# Substitutions in a minibinder against MreC

The target is the cell shape-determining protein MreC, from a marine sediment metagenome.

Target sequence: MIPSLVISREPGNWFNSVIIDRGRADGVKENMAVATYYGLVGRVVSVDSHTAKVLLILDQRSAVGGMIQRSRDIGVVKGSESNYCYMEYLSHDADIKINDIVITSGLGSIFPKGIKIGRVVGVEKEKHALFQDVLIRPEVDFTKLEEVFVVKKPE

Starting binder sequence: HMSPLDREDRRHSLQVSLEVVQIWRAKKQKRLKELQEAGREEDAAEIAALKKDIKARSAIIADFQRQLA

In silico complex, binder last:
């Protein structure tokens, strides 16, 4: 793991990305996961010699394979340009409960399995739909990001 | 217009989405096979629902694969 400091944010649009003070010289590579002790922050999307850009899980371009810790049901955690994420592609018949913990699933080969993402705060089912909509509150407070670490991919 | 980085992000999102839907379809296919092998009359409604679900997921998978091609 590579300890890093957040040194820049986009003004007026804090949901998108941050710049960290570690780059290629420190072993940072594109598509490495970024986290705090509280949970997942995002992924590295560009790398300079001594800095890197991290796309946050709140950004609508972000997609993270997720899993409900209790039931092991999988879905895709997507950013919503807010303090919340959606978990998509969960089957309508999956048993999802408020306060269920959501962790990374390891699918898609970017995010190692088992990093906390957040908690279910809303569930919406449409009659006869294939999927249900699940609202997640991230564990990380993105308004106060200071110290993060870059995670190397597991085996 | 879409930047090269936005295209990679979109491709990434499609790939993980495809994998998730494929895993759910496989679970539904496994359940369907189990019910068909059991041959119980009380399972007829669940069998019909599973076939419909699998067909819908197969269409989504094909669409994702087309977009990734």
């Amino acid at each position: 793991m590579i300890p890093s400091l957040v040194i820049s944010r986009e003004p007026g649009n804090w949901f998108n990305s941050v710049i960290i003070d570690r780059g290629r010289a420190d072993g940072v590579k594109e598509n490495m996961a970024v986290a705090t002790y509280y949970g997942l922050v995002g992924r590295v999307v560009s790398v300079d010699s001594h800095t890197a850009k991290v796309l946050l899980i709140l950004d609508q371009r972000s997609a993270v394979g997720g899993m409900i810790q209790r039931s092991r049901d999988i879905g895709v955690v997507k950013g919503s340009e807010s303090n919340y994420c959606y978990m998509e592609y969960l089957s309508h018949d999956a048993d999802i409960k408020i306060n269920d913990i959501v962790i990374t699933s390891g699918l898609g080969s970017i995010f190692p399995k088992g990093i906390k993402i957040g908690r279910v705060v809303g569930v919406e089912k449409e009659k006869h739909a294939l999927f249900q909509d699940v609202l997640i509150r991230p564990e990380v407070d993105f308004t106060k990001l200071e110290e993060v670490f870059v995670v190397k991919k597991p085996e | 217009h879409m930047s090269p980085l936005d295209r990679e992000d979109r491709r990434h999102s499609l790939q993980v989405s495809l994998e998730v839907v494929q895993i759910w379809r496989a679970k539904k296919q496994k359940r369907l096979k189990e019910l068909q092998e059991a041959g119980r009359e009380e399972d007829a409604a669940e069998i019909a629902a599973l076939k419909k679900d699998i067909k819908a997921r197969s269409a989504i998978i094909a669409d994702f694969q087309r977009q990734l091609a």

All structures and effects on binding described here are computed predictions, not measured results.

## Arg11Gln

The first mutant replaces Arg11, a residue of the binder's first helix that has no lasting contact with the target. The predicted effect of Arg11Gln on binding is neutral. Glutamine makes no lasting contact either, so the starting design remains the incumbent, the best so far.

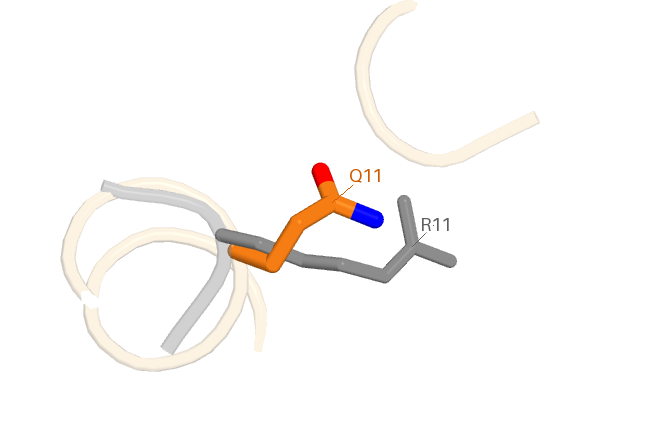
Arg11Gln, with the old side chain in gray and the new in orange; target residues, blue in the close-ups, are too distant to appear here. Each close-up shows one of several predicted models, with close polar atoms joined by dashes; the text counts only contacts that most of the models share.

## Ile23Glu

Binder Ile23, in the first helix, rests against target Ile74 and Leu107. What Ile23Glu produces in the prediction is essentially unaltered binding, and it is not kept. Glutamate still touches Ile74 but loses Leu107. Tolerance of a charge suggests that this position lies at the rim of the hydrophobic patch.

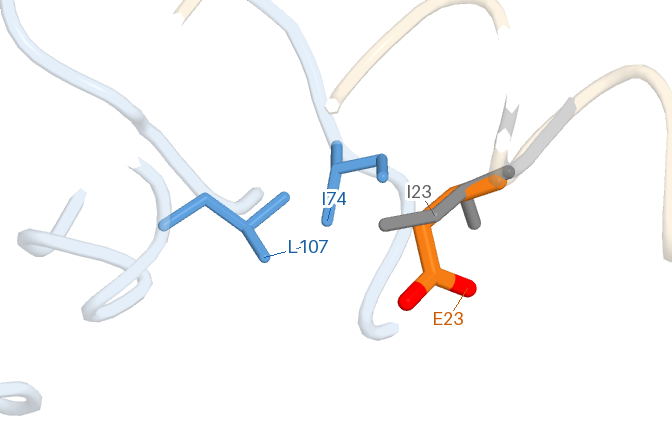
Ile23Glu beside target Ile74 and Leu107.

## Arg57Leu

In the binder's second helix, Arg57 hydrogen-bonds to target Ser91 and lies against Leu130. After Arg57Leu, the binder is predicted to bind tighter, and this mutant becomes the incumbent.

Leucine touches both Leu130 and Phe131 of the target. Covering this nonpolar pair probably outweighs the hydrogen bonds to Ser91 lost by binder Arg57 and Lys28, since exposed hydrogen bonds must compete with water.

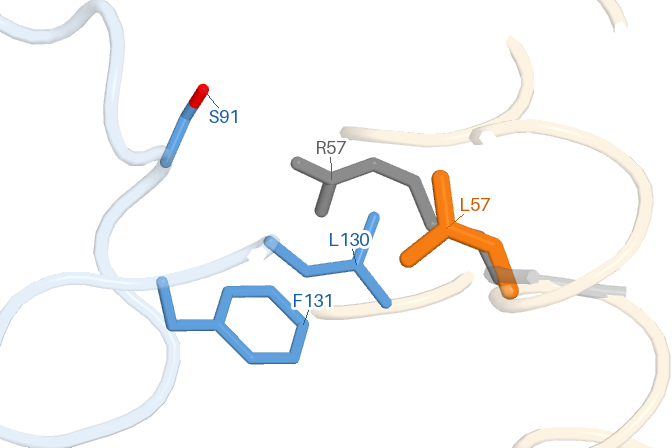
Arg57Leu with target Ser91, Leu130 and Phe131.

## Val16Tyr

Binder Val16, in the first helix, nestles against target Val76, Leu107 and Gly108. Benchmarked against the incumbent, Val16Tyr ranks far lower for predicted binding and is dropped.

Tyrosine keeps Val76 but trades the other partners for target Ala63, Gly65 and Phe111. The ring is probably too large for the space valine fills, and new contacts do not make up for a poor fit.

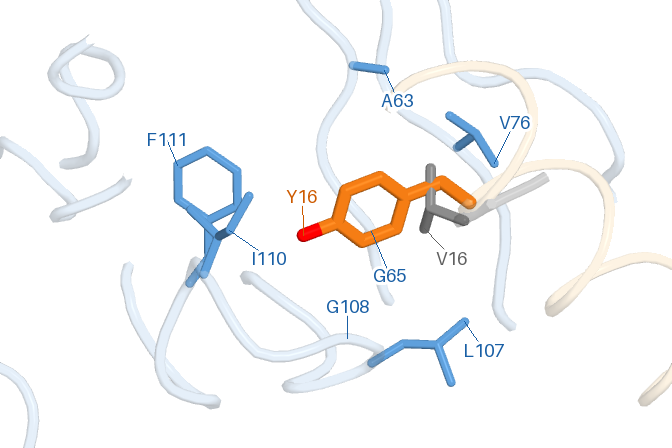
Val16Tyr among target Ala63, Gly65, Val76, Leu107, Gly108 and Phe111.

## Val20Tyr

One helical turn along, binder Val20 lies over the target strand formed by Ile74, Gly75 and Val76, and touches Tyr89. If Val20Tyr is made, binding is expected to be much poorer, so the incumbent stands.

Tyrosine stays on the strand, loses target Tyr89, reaches Gly65 and hydrogen-bonds to Ser105. Meanwhile binder Val16 leaves target Leu107 and Gly108, and binder Trp24 leaves target Asp73. The added bulk seems to shift the helix out of its seat.

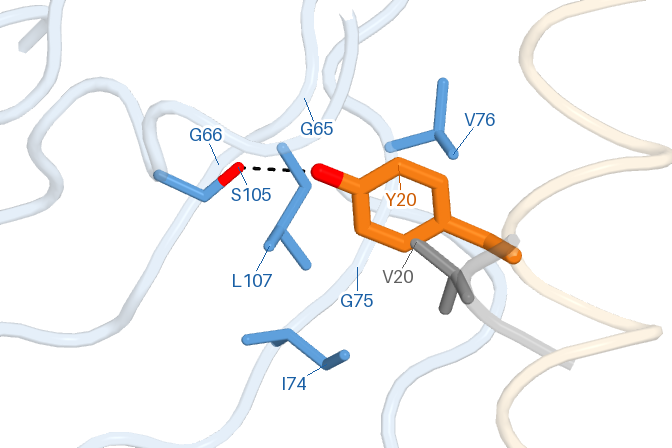
Val20Tyr near target Gly65, Ile74, Gly75, Val76 and Ser105.

## Asp9Lys

Early in the first helix, binder Asp9 forms a salt bridge with target Arg43 and touches Arg61. Asp9Lys reverses the charge, and the modelled hold on the target is neither tighter nor looser. The mutant is set aside.

Lysine lies along target Leu55 and Arg61, while binder Glu8 takes over the bridge to Arg43. That handover may explain why the aspartate is dispensable.

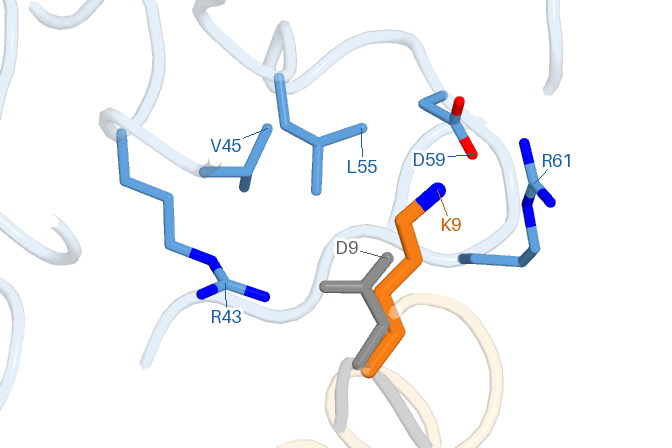
Asp9Lys with target Arg43, Leu55 and Arg61.

## Glu19Leu

Binder Glu19, in the first helix, hydrogen-bonds to the backbone of target Gly108. The computed effect of Glu19Leu on binding is neutral, and glutamate stays. Leucine cannot make that bond and only grazes Gly108, while binder Val16 and Val20 lose some packing. The hydrogen bond appears to be worth little.

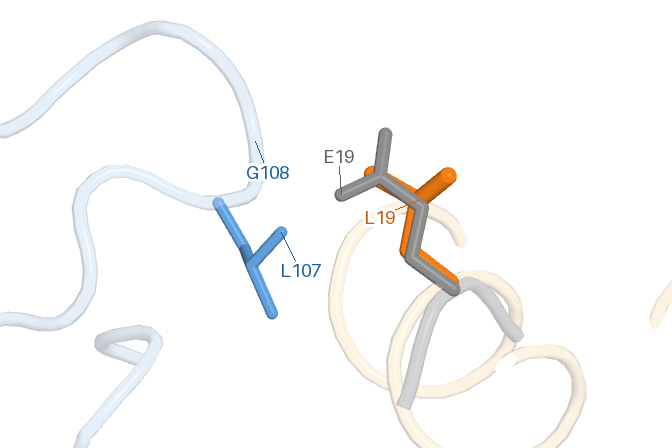
Glu19Leu beside target Leu107 and Gly108.

## Phe64Trp

Binder Phe64, late in the second helix, leans on target Tyr89. What Phe64Trp produces is about the same predicted binding, so it is not adopted. Tryptophan also meets Tyr89, though binder Val20 loses that partner and Val16 loses target Val76. Either aromatic ring seems to serve.

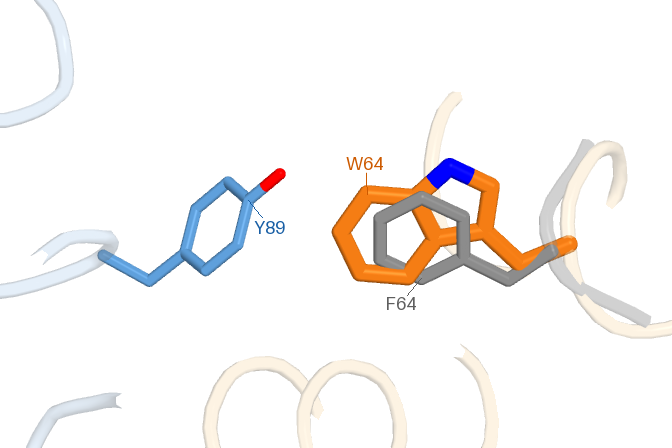
Phe64Trp against target Tyr89.

## Val21Gly/Lys28His

In the binder's first helix, Val21 touches target Tyr89 and Lys28 forms a salt bridge with target Asp93. After Val21Gly/Lys28His, the binder is predicted to bind far more loosely, and the pair is rejected.

Glycine has no steady contact, and histidine only brushes target Ser91 and Asp93. Lost packing, the lost salt bridge and glycine's tendency to weaken helices could each contribute. This mutant cannot separate them.

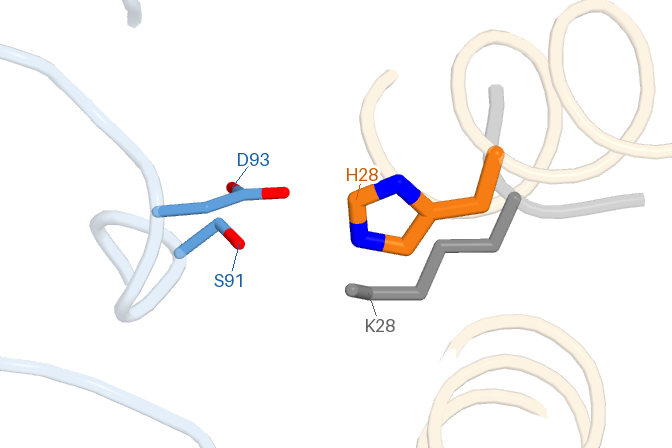
Lys28His near target Ser91 and Asp93.

## Ala56Gly/Ser58Thr

In the binder's second helix, Ala56 touches target Leu130, while Ser58 has no steady partner on the target. Benchmarked against the incumbent, Ala56Gly/Ser58Thr ranks higher for predicted binding and takes its place, carrying Leu57 along.

Glycine hardly reaches Leu130 and threonine makes no steady contact, so their own contacts do not explain the gain. Elsewhere, binder Trp24 regains target Ala94, and binder Lys28 and Asp53 hydrogen-bond to target Ser91 and His92, respectively. The binder may settle better against this loop, but neither substitution can be credited alone.

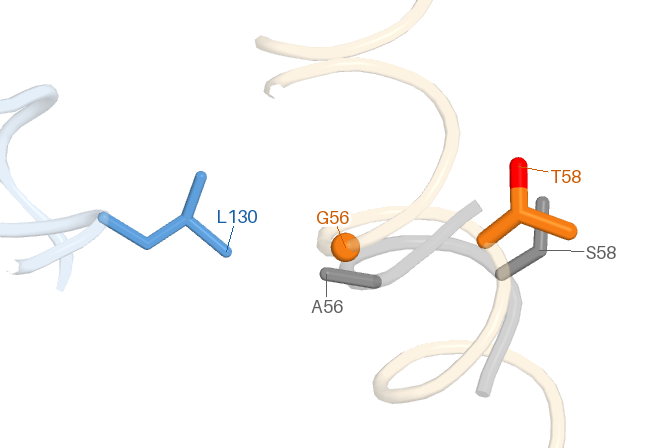
Ala56Gly/Ser58Thr with target Leu130.

## Glu19Tyr/Val20Ile

In the incumbent, binder Glu19 touches target Leu107 and hydrogen-bonds to the Gly108 backbone, while binder Val20 covers target Ile74, Gly75 and Val76. If Glu19Tyr/Val20Ile is made, binding is expected to be much poorer. Neither substitution is kept.

Tyrosine retains Leu107 without the hydrogen bond, and isoleucine adds Leu107 to valine's partners. Binder Val16 loses target Leu107 and Gly108, as it does with Val20Tyr. Crowding at position 20 would fit both results, but Tyr19 could also be responsible.

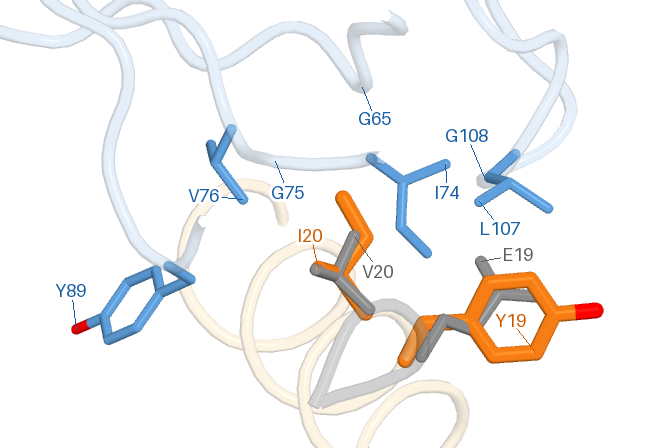
Glu19Tyr/Val20Ile with target Ile74, Gly75, Val76, Leu107 and Gly108.

## Asp53Met

Binder Asp53, in the second helix, hydrogen-bonds to target His92 and touches Leu130, but sits near the like charge of target Asp93. With Asp53Met, the modelled hold on the target is looser, so aspartate stays.

Methionine keeps only Leu130, and binder Leu57 loses its own contact with that residue. The link to His92 and the neighboring packing probably matter more than relief of the charge repulsion.

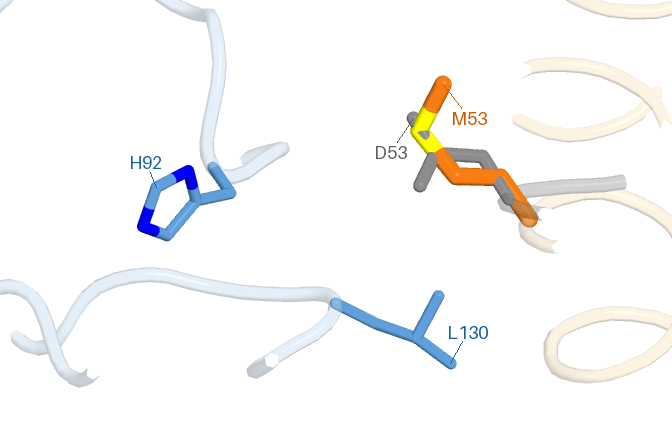
Asp53Met with target His92 and Leu130.

## Asp9Leu

Binder Asp9 still bridges to target Arg43 and touches Arg61. The predicted effect of Asp9Leu on binding is positive, and the new incumbent adds Leu9 to Gly56, Leu57 and Thr58.

Leucine lies against target Leu55 and Arg61, while binder Glu8 bridges to target Arg43 and hydrogen-bonds to Asn31. Lysine, tried in an earlier incumbent, reaches the same partners without a gain. Leucine probably benefits by supplying nonpolar surface without bringing a positive charge near the target's arginines.

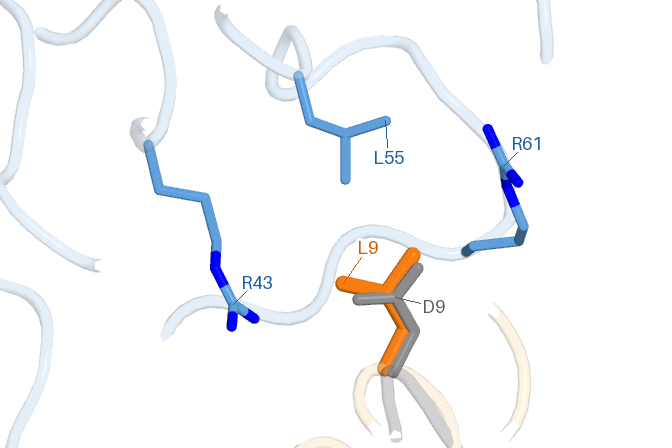
Asp9Leu with target Arg43, Leu55 and Arg61.

## Ser13Lys/Ile60Gln

Binder Ser13, in the first helix, only skims target Ala63 and Lys78, while binder Ile60, in the second, rests on target Phe131. What Ser13Lys/Ile60Gln produces in the prediction is roughly unaltered binding, and the incumbent stands.

Lysine reaches Ala63 but approaches the like charge of Lys78. Glutamine makes only glancing contact with target Tyr89 and Phe131, while binder Val21 picks up Phe131. Gains and losses may cancel, or all may be small.

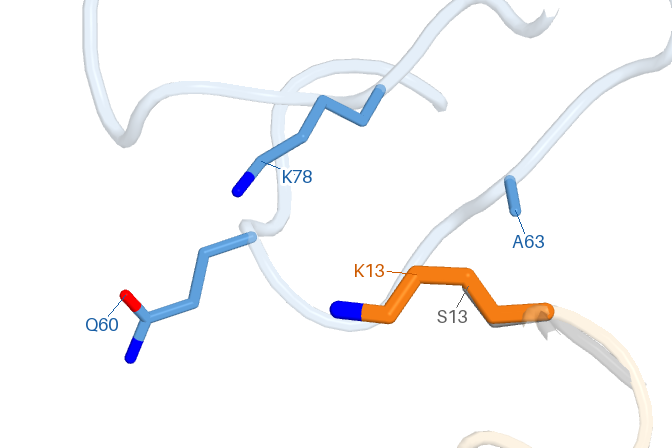
Ser13Lys near target Gln60, Ala63 and Lys78.

## Lys27Trp

Binder Lys27, in the first helix, has only marginal contact with target Arg72 and Asp73. After Lys27Trp, the binder is predicted to bind as before, and lysine stays. Tryptophan finds no steady partner, so its large ring apparently has nothing to offer at this polar edge.

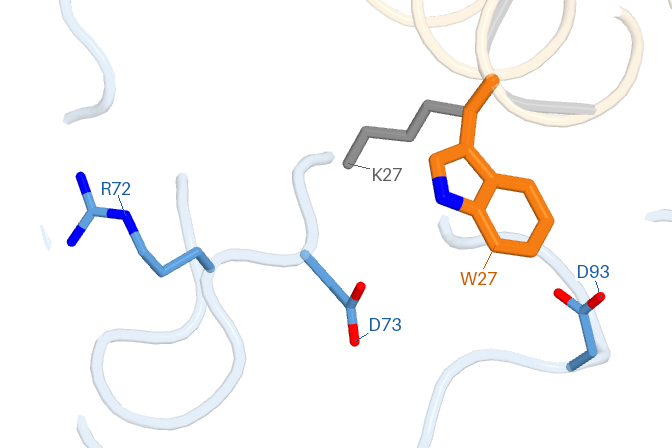
Lys27Trp near target Arg72, Asp73 and Asp93.

## Trp24Ile

Binder Trp24, in the first helix, touches target Asp73, Leu90, Ser91 and Ala94, and hydrogen-bonds to the backbone of Ile74 and Tyr89. Benchmarked against the incumbent, Trp24Ile ranks about equally for predicted binding and is not adopted.

Isoleucine only brushes target Ile74, Tyr89 and Ser91. The contacts do not explain why this loss costs so little, a reminder that a well-connected residue need not be essential.

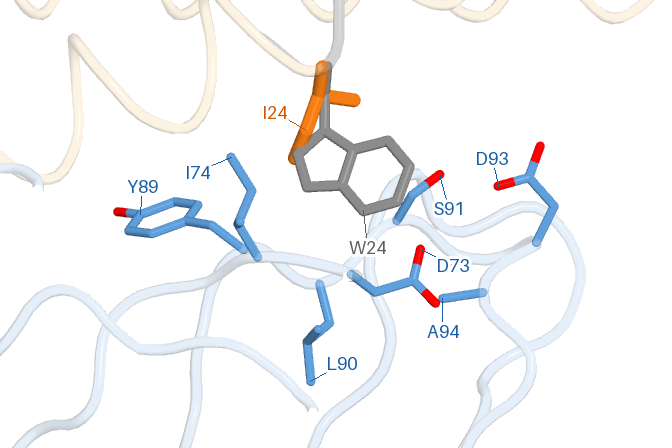
Trp24Ile among target Asp73, Ile74, Tyr89, Leu90, Ser91 and Ala94.

## Glu19Gln

Binder Glu19 still hydrogen-bonds to the backbone of target Gly108. If Glu19Gln is made, binding is expected to be comparable, so glutamate stays. Glutamine preserves the bond without the charge. Together with Glu19Leu, this suggests that neither feature is required.

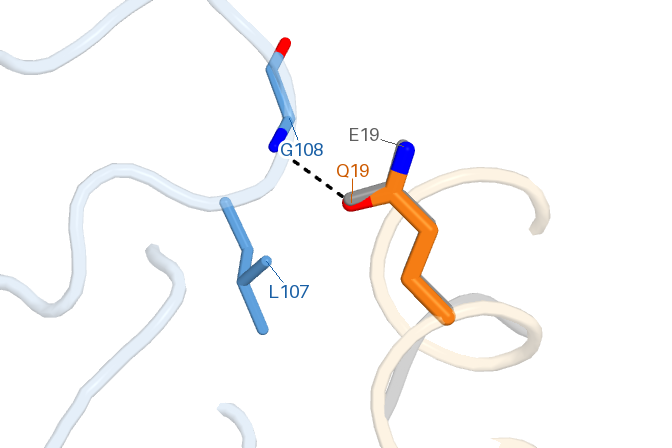
Glu19Gln beside target Leu107 and Gly108.

## Ser13Val/Val16Thr

Binder Ser13 lies just within reach of target Ala63 and Lys78, and binder Val16 sits against target Val76, Leu107 and Gly108. With Ser13Val/Val16Thr, the modelled hold is neither tighter nor looser, and the pair is set aside.

Val13 makes fuller contact with Ala63 and Lys78, while Thr16 keeps Val76 and Gly108 but loses Leu107. Threonine resembles valine in shape, which may be why it is tolerated where tyrosine is not, although Val13 could be masking a cost.

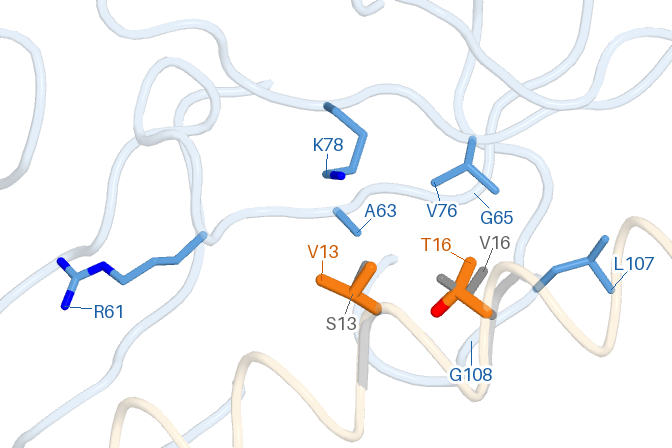
Ser13Val/Val16Thr with target Ala63, Val76, Lys78, Leu107 and Gly108.

## Glu34Ala

Binder Glu34, late in the first helix, has no lasting contact with the target. The computed effect of Glu34Ala on binding is neutral, and the incumbent stands. Alanine makes no lasting contact either, consistent with a position outside the interface.

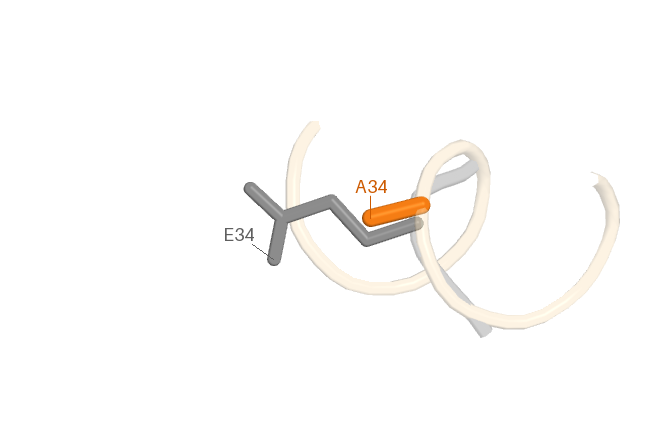
Glu34Ala, with no target residue near enough to be drawn.

## The best design

The best design carries Asp9Leu/Ala56Gly/Arg57Leu/Ser58Thr. It ranks far above the starting design for predicted binding, and its interface is modelled with confidence.

Final binder sequence: HMSPLDRELRRHSLQVSLEVVQIWRAKKQKRLKELQEAGREEDAAEIAALKKDIKGLTAIIADFQRQLA

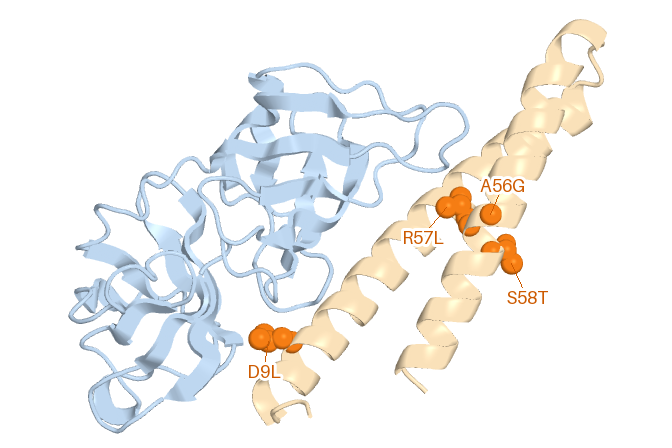
The final complex, with the target in pale blue, the binder in pale orange and the side chains that differ from the start as orange spheres.

## What this target wants from a binder

The predictions favor compact side chains at binder positions 16 and 20, over the target's Ile74 to Val76 strand and its Leu107/Gly108 loop. Valine suits both. Tyrosine is best avoided at either, as is the Glu19Tyr/Val20Ile pair.

On the flanks, they favor leucine at binder position 9, against target Leu55 and Arg61, and at position 57, against target Leu130 and Phe131. Binder Glu8 can supply the salt bridge to target Arg43.

Near the target loop from Tyr89 to Asp93, they favor aspartate over methionine at binder position 53, where it bonds to target His92. They also favor keeping binder Val21 and Lys28 rather than the glycine and histidine pair, and Gly56 with Thr58, although each pair is tested only together.

Binder positions 11, 19, 23, 24, 27, 34 and 64 tolerate the single substitutions tried, with no predicted gain. Overall, the predictions favor a snug center, leucines on the nonpolar patches at either side, and well-placed polar partners, rather than added bulk.